# Mutating an antibody Fv against Carrier domain-containing protein

Target, Carrier domain-containing protein (its residues carry no prefix): MSLSKDKMRADIAEALEIAPEEITDEANLFDLGLDSMRLMSLVMTWQDEGEEGDLSEIWEHQTFGAWWGVVAAQRAGA

Starting Fv (heavy chain H: and light chain L:, each numbered sequentially): VH: QITLKESGPTLVKPTQTLTLTCTFSGFSLSTTSLGISWIRQPPGKALEWLALILYKGLQVNNPSLKSRLTVTKDTSKNQVVLTMTNMDPVDTATYYCARNGPNLEMDYWGQGTLVTVSS VL: DIQMTQSPSSLSTSVGDRVTITCRASQGISSFLAWYQQKPGKAPKLLIYEASTLQSGVASRFSGSGSGTDFTFTISSLQPEDVATYFCQQSFSFPFTFGQGTKLEIK

Here is the predicted structure of the unmutated complex.
């Protein structure tokens, strides 16, 4: 099953124990408390759920919008 | 028994590409949430984390070296390979590979290999 | 990058003494901190992870505490085999970063 922007937001919100509405495209996920273990767990979960895209560059970005941009760019080329 | 061992050249000339292989046993990257990190230590200096390669080949590189680093794995051989381009004398260091456990702790390390970059 | 600052840079004390080394992060890292021991010519050895969890097979005289930005590593009673350099390392965010180390010697 492909990862959606809404699912990505919901999964991150659940990991951080905050409301999804706090995760705007401009939200800095690390300022909201996203640590490397939660980040790794999220990415591995998305890959186990069938996301085939290369997510290796996601950690170089700090905002939710940029994270979704990595995923969306790969699908535009598909 | 979990072991890791670094192999590759010990002397490299400036501008050349370094290729180091980490061969490990006692665990697998194909069926666990484990990873392999590369770390270096210049003589008498602090450790510097270089890269991590994870389950399904995901990798994270130190941004300060990103354009120079490539990490690949060969799960069938229990090997991870570090490639580092455009070597310079400041890159002289002991290079280690280490296993990352489930909490990203580097719990088992290879013995290290000293790589000298000199004309 | 998160900078890790250790103190002291070196320490000389007697067998049986209590040893305390501190590590400060440039920003909050929760409890994502590890302590390593490195003897001359050897690879680092993990002693403590998650600030206070003792790695399997590590002697109980080693302990760690702290959270946020300030962390402490303790050897309750120094033994001759504990002569080494000790490093903290944060794993809260990439890139993982290490302290500069504390060289521990016996008088």
């Amino acid at each position: 099953m492909s990862l959606s922007k809404d699912k990505m937001r919901a999964d991150i919100a659940e990991a951080l124990e905050i409301a999804p509405e706090e995760i705007t495209d401009e939200a800095n996920l690390f300022d909201l408390g996203l640590d490397s273990m939660r980040l790794m767990s999220l990415v591995m979960t998305w890959q186990d759920e069938g996301e085939e895209g290369d997510l290796s560059e996601i950690w170089e970005h700090q905002t939710f919008g940029a994270w979704w941009g990595v995923v969306a760019a790969q699908r535009a080329g598909a | 028994q979990i072991t890791l061992k670094e192999s590759g050249p010990t002397l490299v000339k400036p501008t050349q590409t370094l290729t180091l292989t980490c061969t490990f046993s006692g665990f697998s990257l194909s069926t666990t949430s484990l990873g392999i990190s590369w770390i270096r230590q210049p003589p008498g200096k602090a450790l510097e984390w270089l890269a991590l390669i994870l389950y399904k080949g995901l990798q994270v590189n130190n941004p300060s070296l990103k354009s120079r680093l490539t990490v690949t794995k060969d799960t069938s051989k229990n090997q991870v390979v570090l490639t580092m381009t455009n070597m310079d004398p400041v890159d002289t260091a002991t290079y280690y590979c280490a296993r990352n456990g489930p909490n990203l702790e580097m719990d088992y390390w290879g013995q290290g290999t000293l790589v000298t970059v000199s004309s | 990058d998160i900078q890790m600052t250790q103190s002291p840079s070196s320490l000389s004390t007697s067998v049986g003494d209590r040893v305390t080394i501190t590590c400060r992060a440039s920003q909050g890292i929760s409890s994502f901190l590890a302590w390593y021991q490195q003897k001359p010519g050897k690879a680092p050895k993990l002693l403590i992870y998650e600030a206070s969890t003792l790695q399997s097979g590590v002697a109980s005289r080693f302990s760690g505490s702290g959270s946020g930005t300030d962390f402490t590593f303790t050897i309750s009673s120094l033994q001759p085999e504990d002569v080494a350099t000790y490093f903290c390392q944060q794993s809260f965010s990439f890139p993982f970063t290490f302290g500069q180390g504390t060289k521990l010697e016996i008088k």

No experiment stands behind the structures or binding outcomes described here; all are computed predictions.

## 1. H:Y55→K + H:V60→W + H:P102→W

If you make these three mutations in the starting Fv, our first template, predicted binding goes down. In the template, H:Y55 lies against M44 and hydrogen-bonds to D48, H:V60 rests on W59, and H:P102 grazes M37.

None of the new side chains can be placed reliably, so their contacts cannot explain the result. Losing the tyrosine and adding two bulky tryptophans are both plausible costs. The template stays.

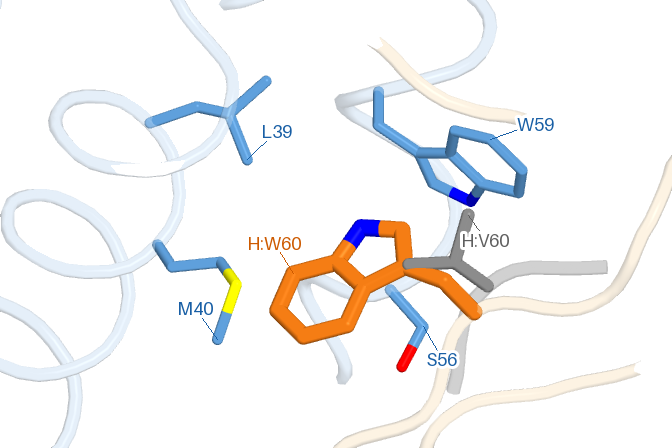
H:V60→W near M40, S56 and W59, with the old side chain gray, the new one orange and target residues blue. Dashes in these pictures mark polar contacts in a single prediction; the description keeps to bonds found in a majority of the models.

## 2. L:F32→H

All told, the L:F32→H candidate is predicted to bind about as well as the template. In CDR-L1, phenylalanine touches D35 and M37. Histidine stays against D35 and adds a hydrogen bond to it, but gives up M37. The polar gain may simply offset the nonpolar loss, and the template is unchanged.

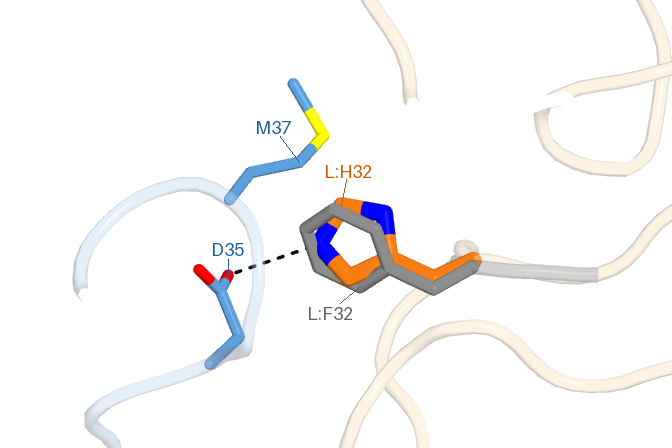
L:F32→H beside target D35 and M37.

## 3. H:L58→Q + H:Q59→E + L:F32→R

Once these mutations are introduced, the modelled interaction weakens. H:L58→Q exchanges packing on V43 for a hydrogen bond to Q47, while H:Q59→E shifts a backbone hydrogen bond from S56 to W59.

L:R32 forms a salt bridge with D35 but also brings its positive charge near R38. That repulsion could undercut the bridge, although any of the three mutations may contribute. None is kept.

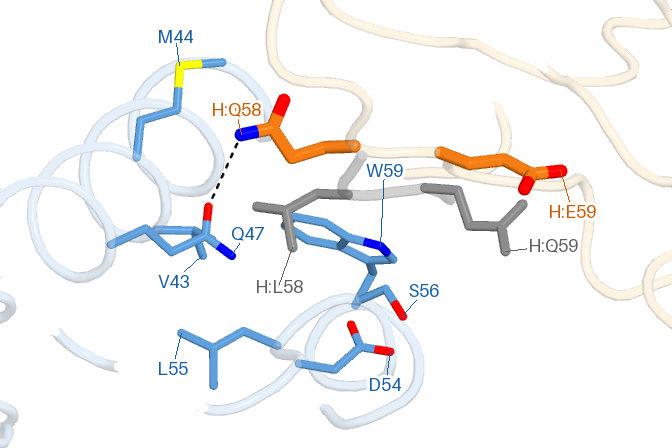
H:L58→Q + H:Q59→E among target V43, Q47, S56 and W59.

## 4. H:L58→Q

For H:L58→Q alone, we'd expect binding on par with the template's. This CDR-H2 side chain again leaves V43, now both touching and hydrogen-bonding to Q47, and neighbouring H:Q59 loses its backbone bond to S56.

The exchange looks roughly even, suggesting that the decline in candidate 3 involves its other mutations. The template keeps leucine.

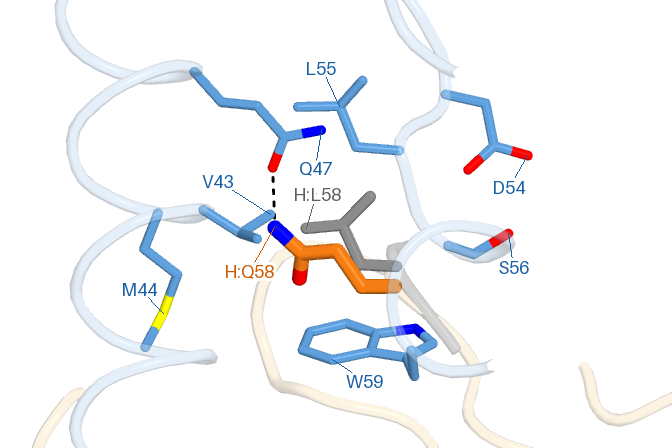
H:L58→Q with target V43, Q47 and S56.

## 5. H:T32→S + H:Q59→K + H:V60→A

If this trio is tested, it should come out about level with the template. Neither H:T32 nor its serine replacement holds a target contact. H:K59 keeps the bond to S56, which uses the backbone and so needs no particular side chain.

The smaller H:A60 still reaches W59, and H:K56 gains packing against D48. With the interface largely preserved, a similar result makes sense. The template stands.

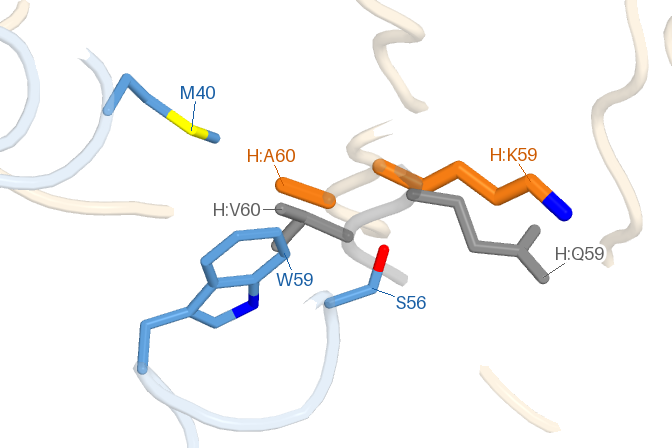
H:Q59→K + H:V60→A near target M40, S56 and W59.

## 6. H:K56→Y

If you make H:K56→Y in CDR-H2, computed binding drops. Lysine forms a salt bridge with D48 and a hydrogen bond to the Q47 backbone. Tyrosine replaces both with packing on M44. Elsewhere, H:Q59 loses its bond to S56 and L:F94 loses M40.

Because this mutation stands alone, it suggests that a positive charge suits this acidic spot better than an aromatic ring. Lysine stays.

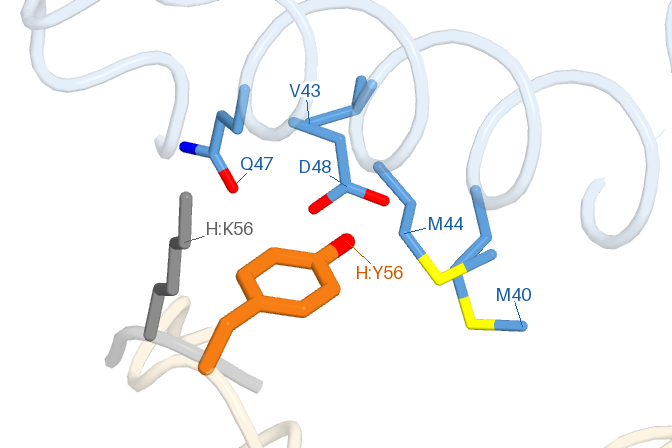
H:K56→Y facing target M44, Q47 and D48.

## 7. H:T32→N + H:L58→V + L:F32→H

All told, this candidate is predicted to bind more strongly, and it becomes the template. H:N32, like the threonine before it, makes no lasting target contact. H:V58 keeps the hydrophobic contact with V43 using a shorter side chain, and L:H32 again trades M37 for a hydrogen bond to D35.

Histidine alone is neutral in candidate 2, so the gain presumably involves the heavy-chain mutations or the combination. The contacts do not settle which.

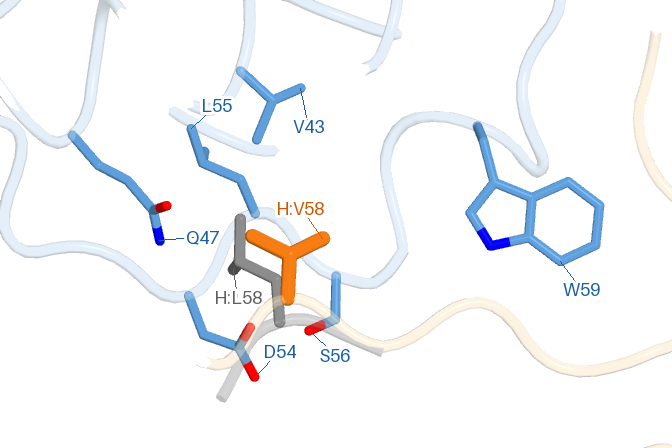
H:L58→V near target V43, Q47 and W59.

## 8. L:S93→M

Once L:S93→M is introduced, the predicted interaction strengthens. This CDR-L3 serine only brushes S36, whereas methionine reaches F30. Neighbouring L:F92 also gains contact with F30, and the H:Q59 backbone bond moves from S56 to W59.

A long, flexible, nonpolar side chain fits well against an aromatic ring, so covering F30 is the likely benefit. The mutation joins the template.

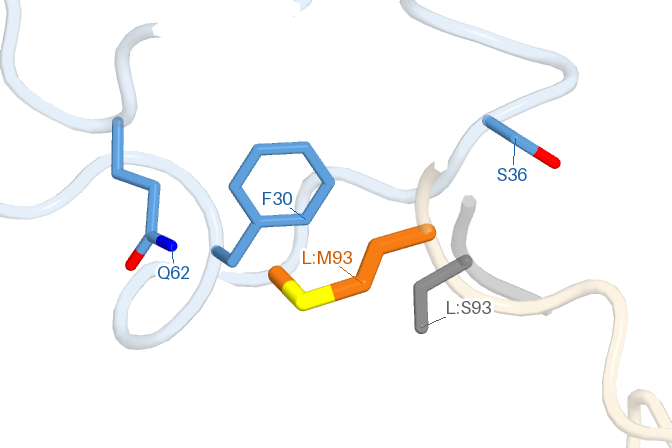
L:S93→M with target F30, S36 and Q62.

## 9. H:L34→K + L:H32→D + L:F92→Q

For this combination, we'd expect binding far weaker than the template's. L:D32 replaces a hydrogen bond to D35 with a negative charge beside that acid. L:Q92 keeps its backbone bond to S36 but loses the ring's packing on F30 and D35.

In CDR-H1, H:L34 only skims M40, while lysine bonds to S41 and touches M44. Several nearby heavy-chain contacts also rearrange. Repulsion and lost packing probably outweigh the additions, and the candidate is dropped.

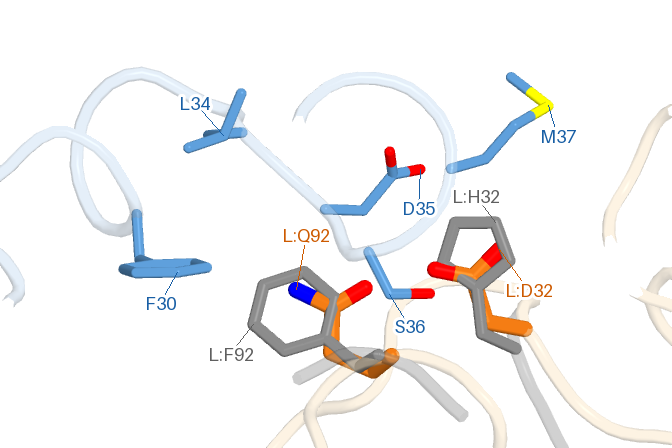
L:F92→Q + L:H32→D around target F30, D35 and S36.

## 10. H:T31→S + H:N100→L + H:L104→I

If these mutations are tested, they should come out ahead of the template in predicted binding. Neither H:T31→S nor H:N100→L involves a stable target contact, before or after. In CDR-H3, H:I104 retains leucine's contacts with M37 and M40 but releases S36.

H:L52 now meets M40, while H:N103 loses M37 and H:Q59 loses its bond to W59. The loops may sit better around the methionines, but the contacts give no clear explanation. All three mutations are carried forward.

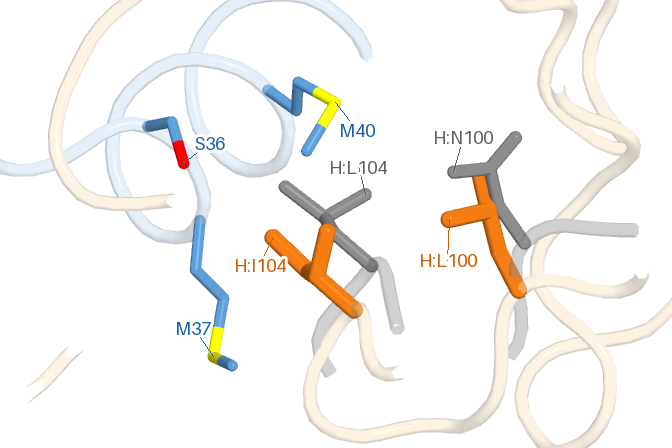
H:L104→I + H:N100→L with target S36, M37 and M40.

## 11. H:L54→V

If you make H:L54→V, predicted binding stays about where it is. Valine preserves this CDR-H2 position's contacts with M40 and M44, although H:I104 slips off M40. The methionine patch appears to accept a smaller aliphatic side chain here without rewarding it, and leucine remains.

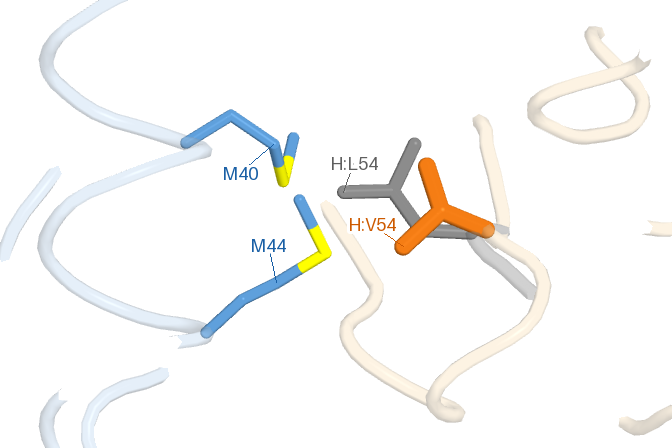
H:L54→V against target M40 and M44.

## 12. H:L52→N + L:F92→I + L:F94→V

All told, this candidate is expected to bind more weakly. H:N52 loses leucine's contact with M40. L:I92 keeps D35 and backbone bonding to S36 but no longer reaches F30. Where L:F94 presses against S36, M40 and W59, valine only grazes S36 and W59.

L:S91 also loses its bond to S36. All three mutations remove hydrophobic contact, which new heavy-chain contacts elsewhere apparently cannot replace. The template holds.

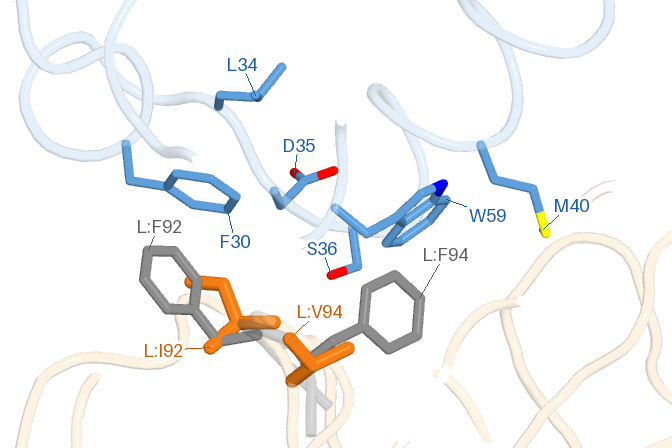
L:F92→I + L:F94→V among target F30, S36, M40 and W59.

## 13. H:Q59→Y + H:I104→V + L:H32→Y

Once this set is introduced, the computed interaction weakens. Locally, little is lost: H:Y59 settles against S56, which glutamine hardly reaches; H:V104 keeps M37 and M40; and L:Y32 preserves the hydrogen bond to D35.

However, H:L52 loses M40 and L:F92 loses F30. The cost may therefore lie at unmutated positions, a reason to inspect the whole interface. These mutations are set aside.

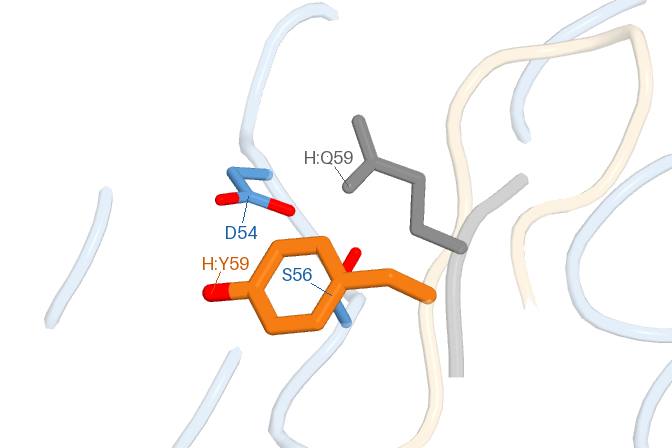
H:Q59→Y near target D54 and S56.

## 14. H:L54→F + H:V60→S + L:M93→S

For this candidate, we'd expect much weaker binding than the template's. H:F54 still touches M40 and M44, and H:S60 still touches W59. Returning to L:S93, though, removes methionine's contacts with F30 and Q62, and L:F92 also leaves F30.

That reverses the gain of candidate 8. In addition, H:L52 and H:I104 both lose M40, perhaps because the larger H:F54 crowds the patch. The template is retained.

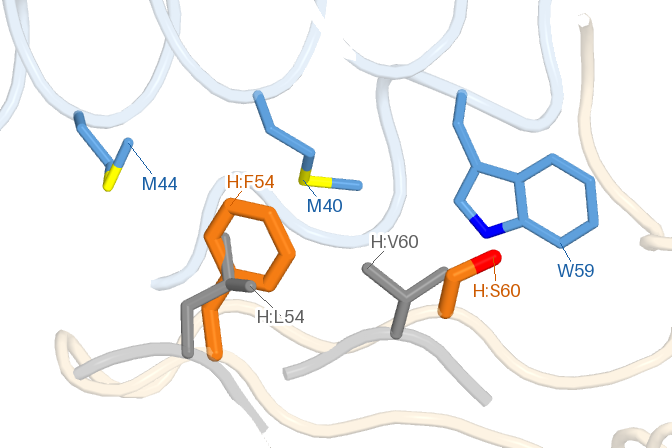
H:L54→F + H:V60→S beside target M40, M44 and W59.

## 15. H:K56→L + L:H32→K + L:S91→N

If this combination is tested, it is predicted to fall behind the template. H:L56 keeps contact with M44 but cannot form the D48 salt bridge, echoing candidate 6. L:K32 loses histidine's hydrogen bond and scarcely reaches D35, so an opposite charge does not guarantee a pairing.

L:N91 preserves the backbone bond to S36, while L:M93 loses Q62. The lost bonds to the two aspartates are the likeliest costs. Nothing is carried forward.

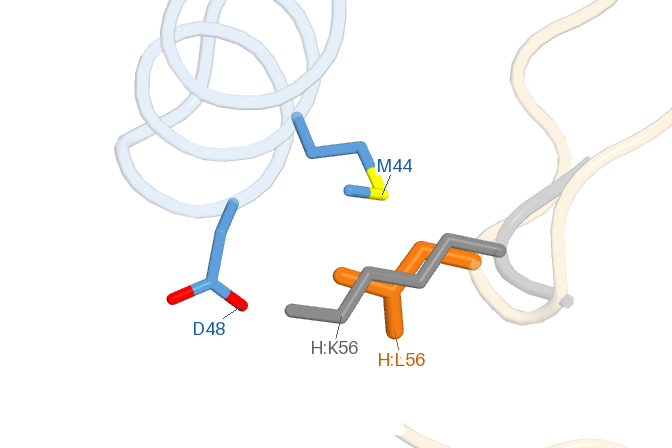
H:K56→L next to target M44 and D48.

## 16. H:P102→R + H:I104→L + L:M93→N

If you make these three mutations, predicted binding falls sharply. H:R102 finds no stable partner where proline grazes M37. H:L104 keeps M37 and M40 and regains S36. L:N93 makes a backbone bond to S36 but abandons F30 and Q62.

Once more, L:F92 loses F30 and H:L52 loses M40. Regained hydrogen bonds, including H:Y55 to D48, seem unable to make up for that packing. The template stays.

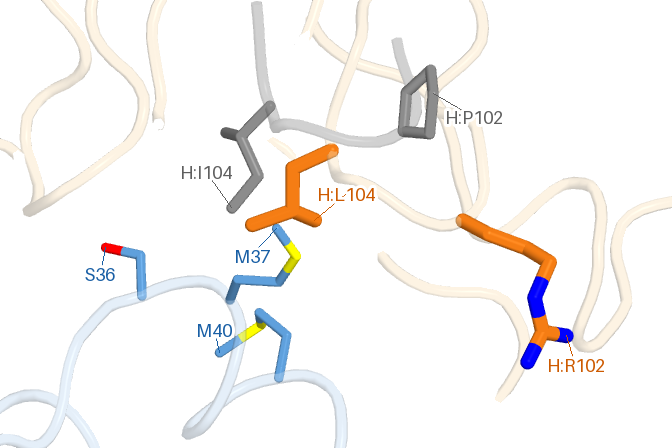
H:I104→L + H:P102→R with target S36, M37 and M40.

## What this target wants from a binder

Candidate 10 is the best design overall, with a confidently modelled interface and predicted binding far better than the starting Fv's. It carries H:T31→S + H:T32→N + H:L58→V + H:N100→L + H:L104→I + L:F32→H + L:S93→M.

Final Fv: VH: QITLKESGPTLVKPTQTLTLTCTFSGFSLSSNSLGISWIRQPPGKALEWLALILYKGVQVNNPSLKSRLTVTKDTSKNQVVLTMTNMDPVDTATYYCARLGPNIEMDYWGQGTLVTVSS VL: DIQMTQSPSSLSTSVGDRVTITCRASQGISSHLAWYQQKPGKAPKLLIYEASTLQSGVASRFSGSGSGTDFTFTISSLQPEDVATYFCQQSFMFPFTFGQGTKLEIK

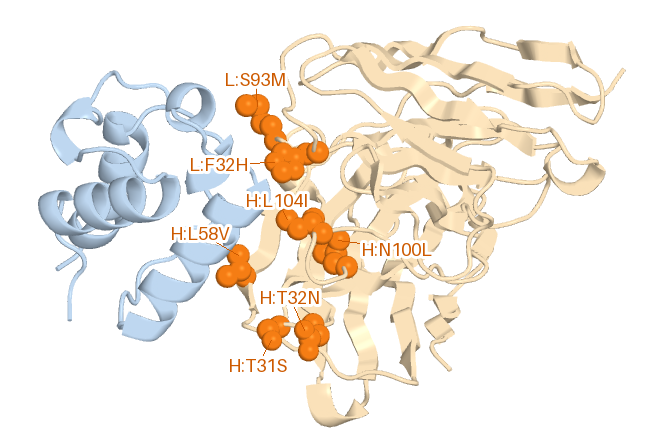
The final complex, with the target pale blue, the binder pale orange and side chains that differ from the start as orange spheres.

The predictions favor hydrophobic coverage of the target's helical M37, M40, V43 and M44. Aliphatic H:L52, H:L54, H:V58 and H:I104 provide it, alongside aromatic H:Y55 and L:F94. The latter also joins H:V60 and H:P63 against W59. F30 is best served by aromatic L:F92 and long, nonpolar L:M93, the only individually isolated gain.

Around that core, they favor partners for the target's acids: positive H:K56 for D48 and a hydrogen-bonding ring, L:H32, for D35. H:K66 pairs with E57 and E60, although it is never varied. L:S91 and L:F92 hold S36 through their backbones.

They argue against removing the charge of H:K56, placing an acid beside D35, or shrinking the hydrophobic CDR-L3 side chains or making them polar, though most of this evidence comes from combined mutations. Above all, preserve the packing on F30 and M40, since candidates that surrender it at both sites are consistently predicted to bind more weakly.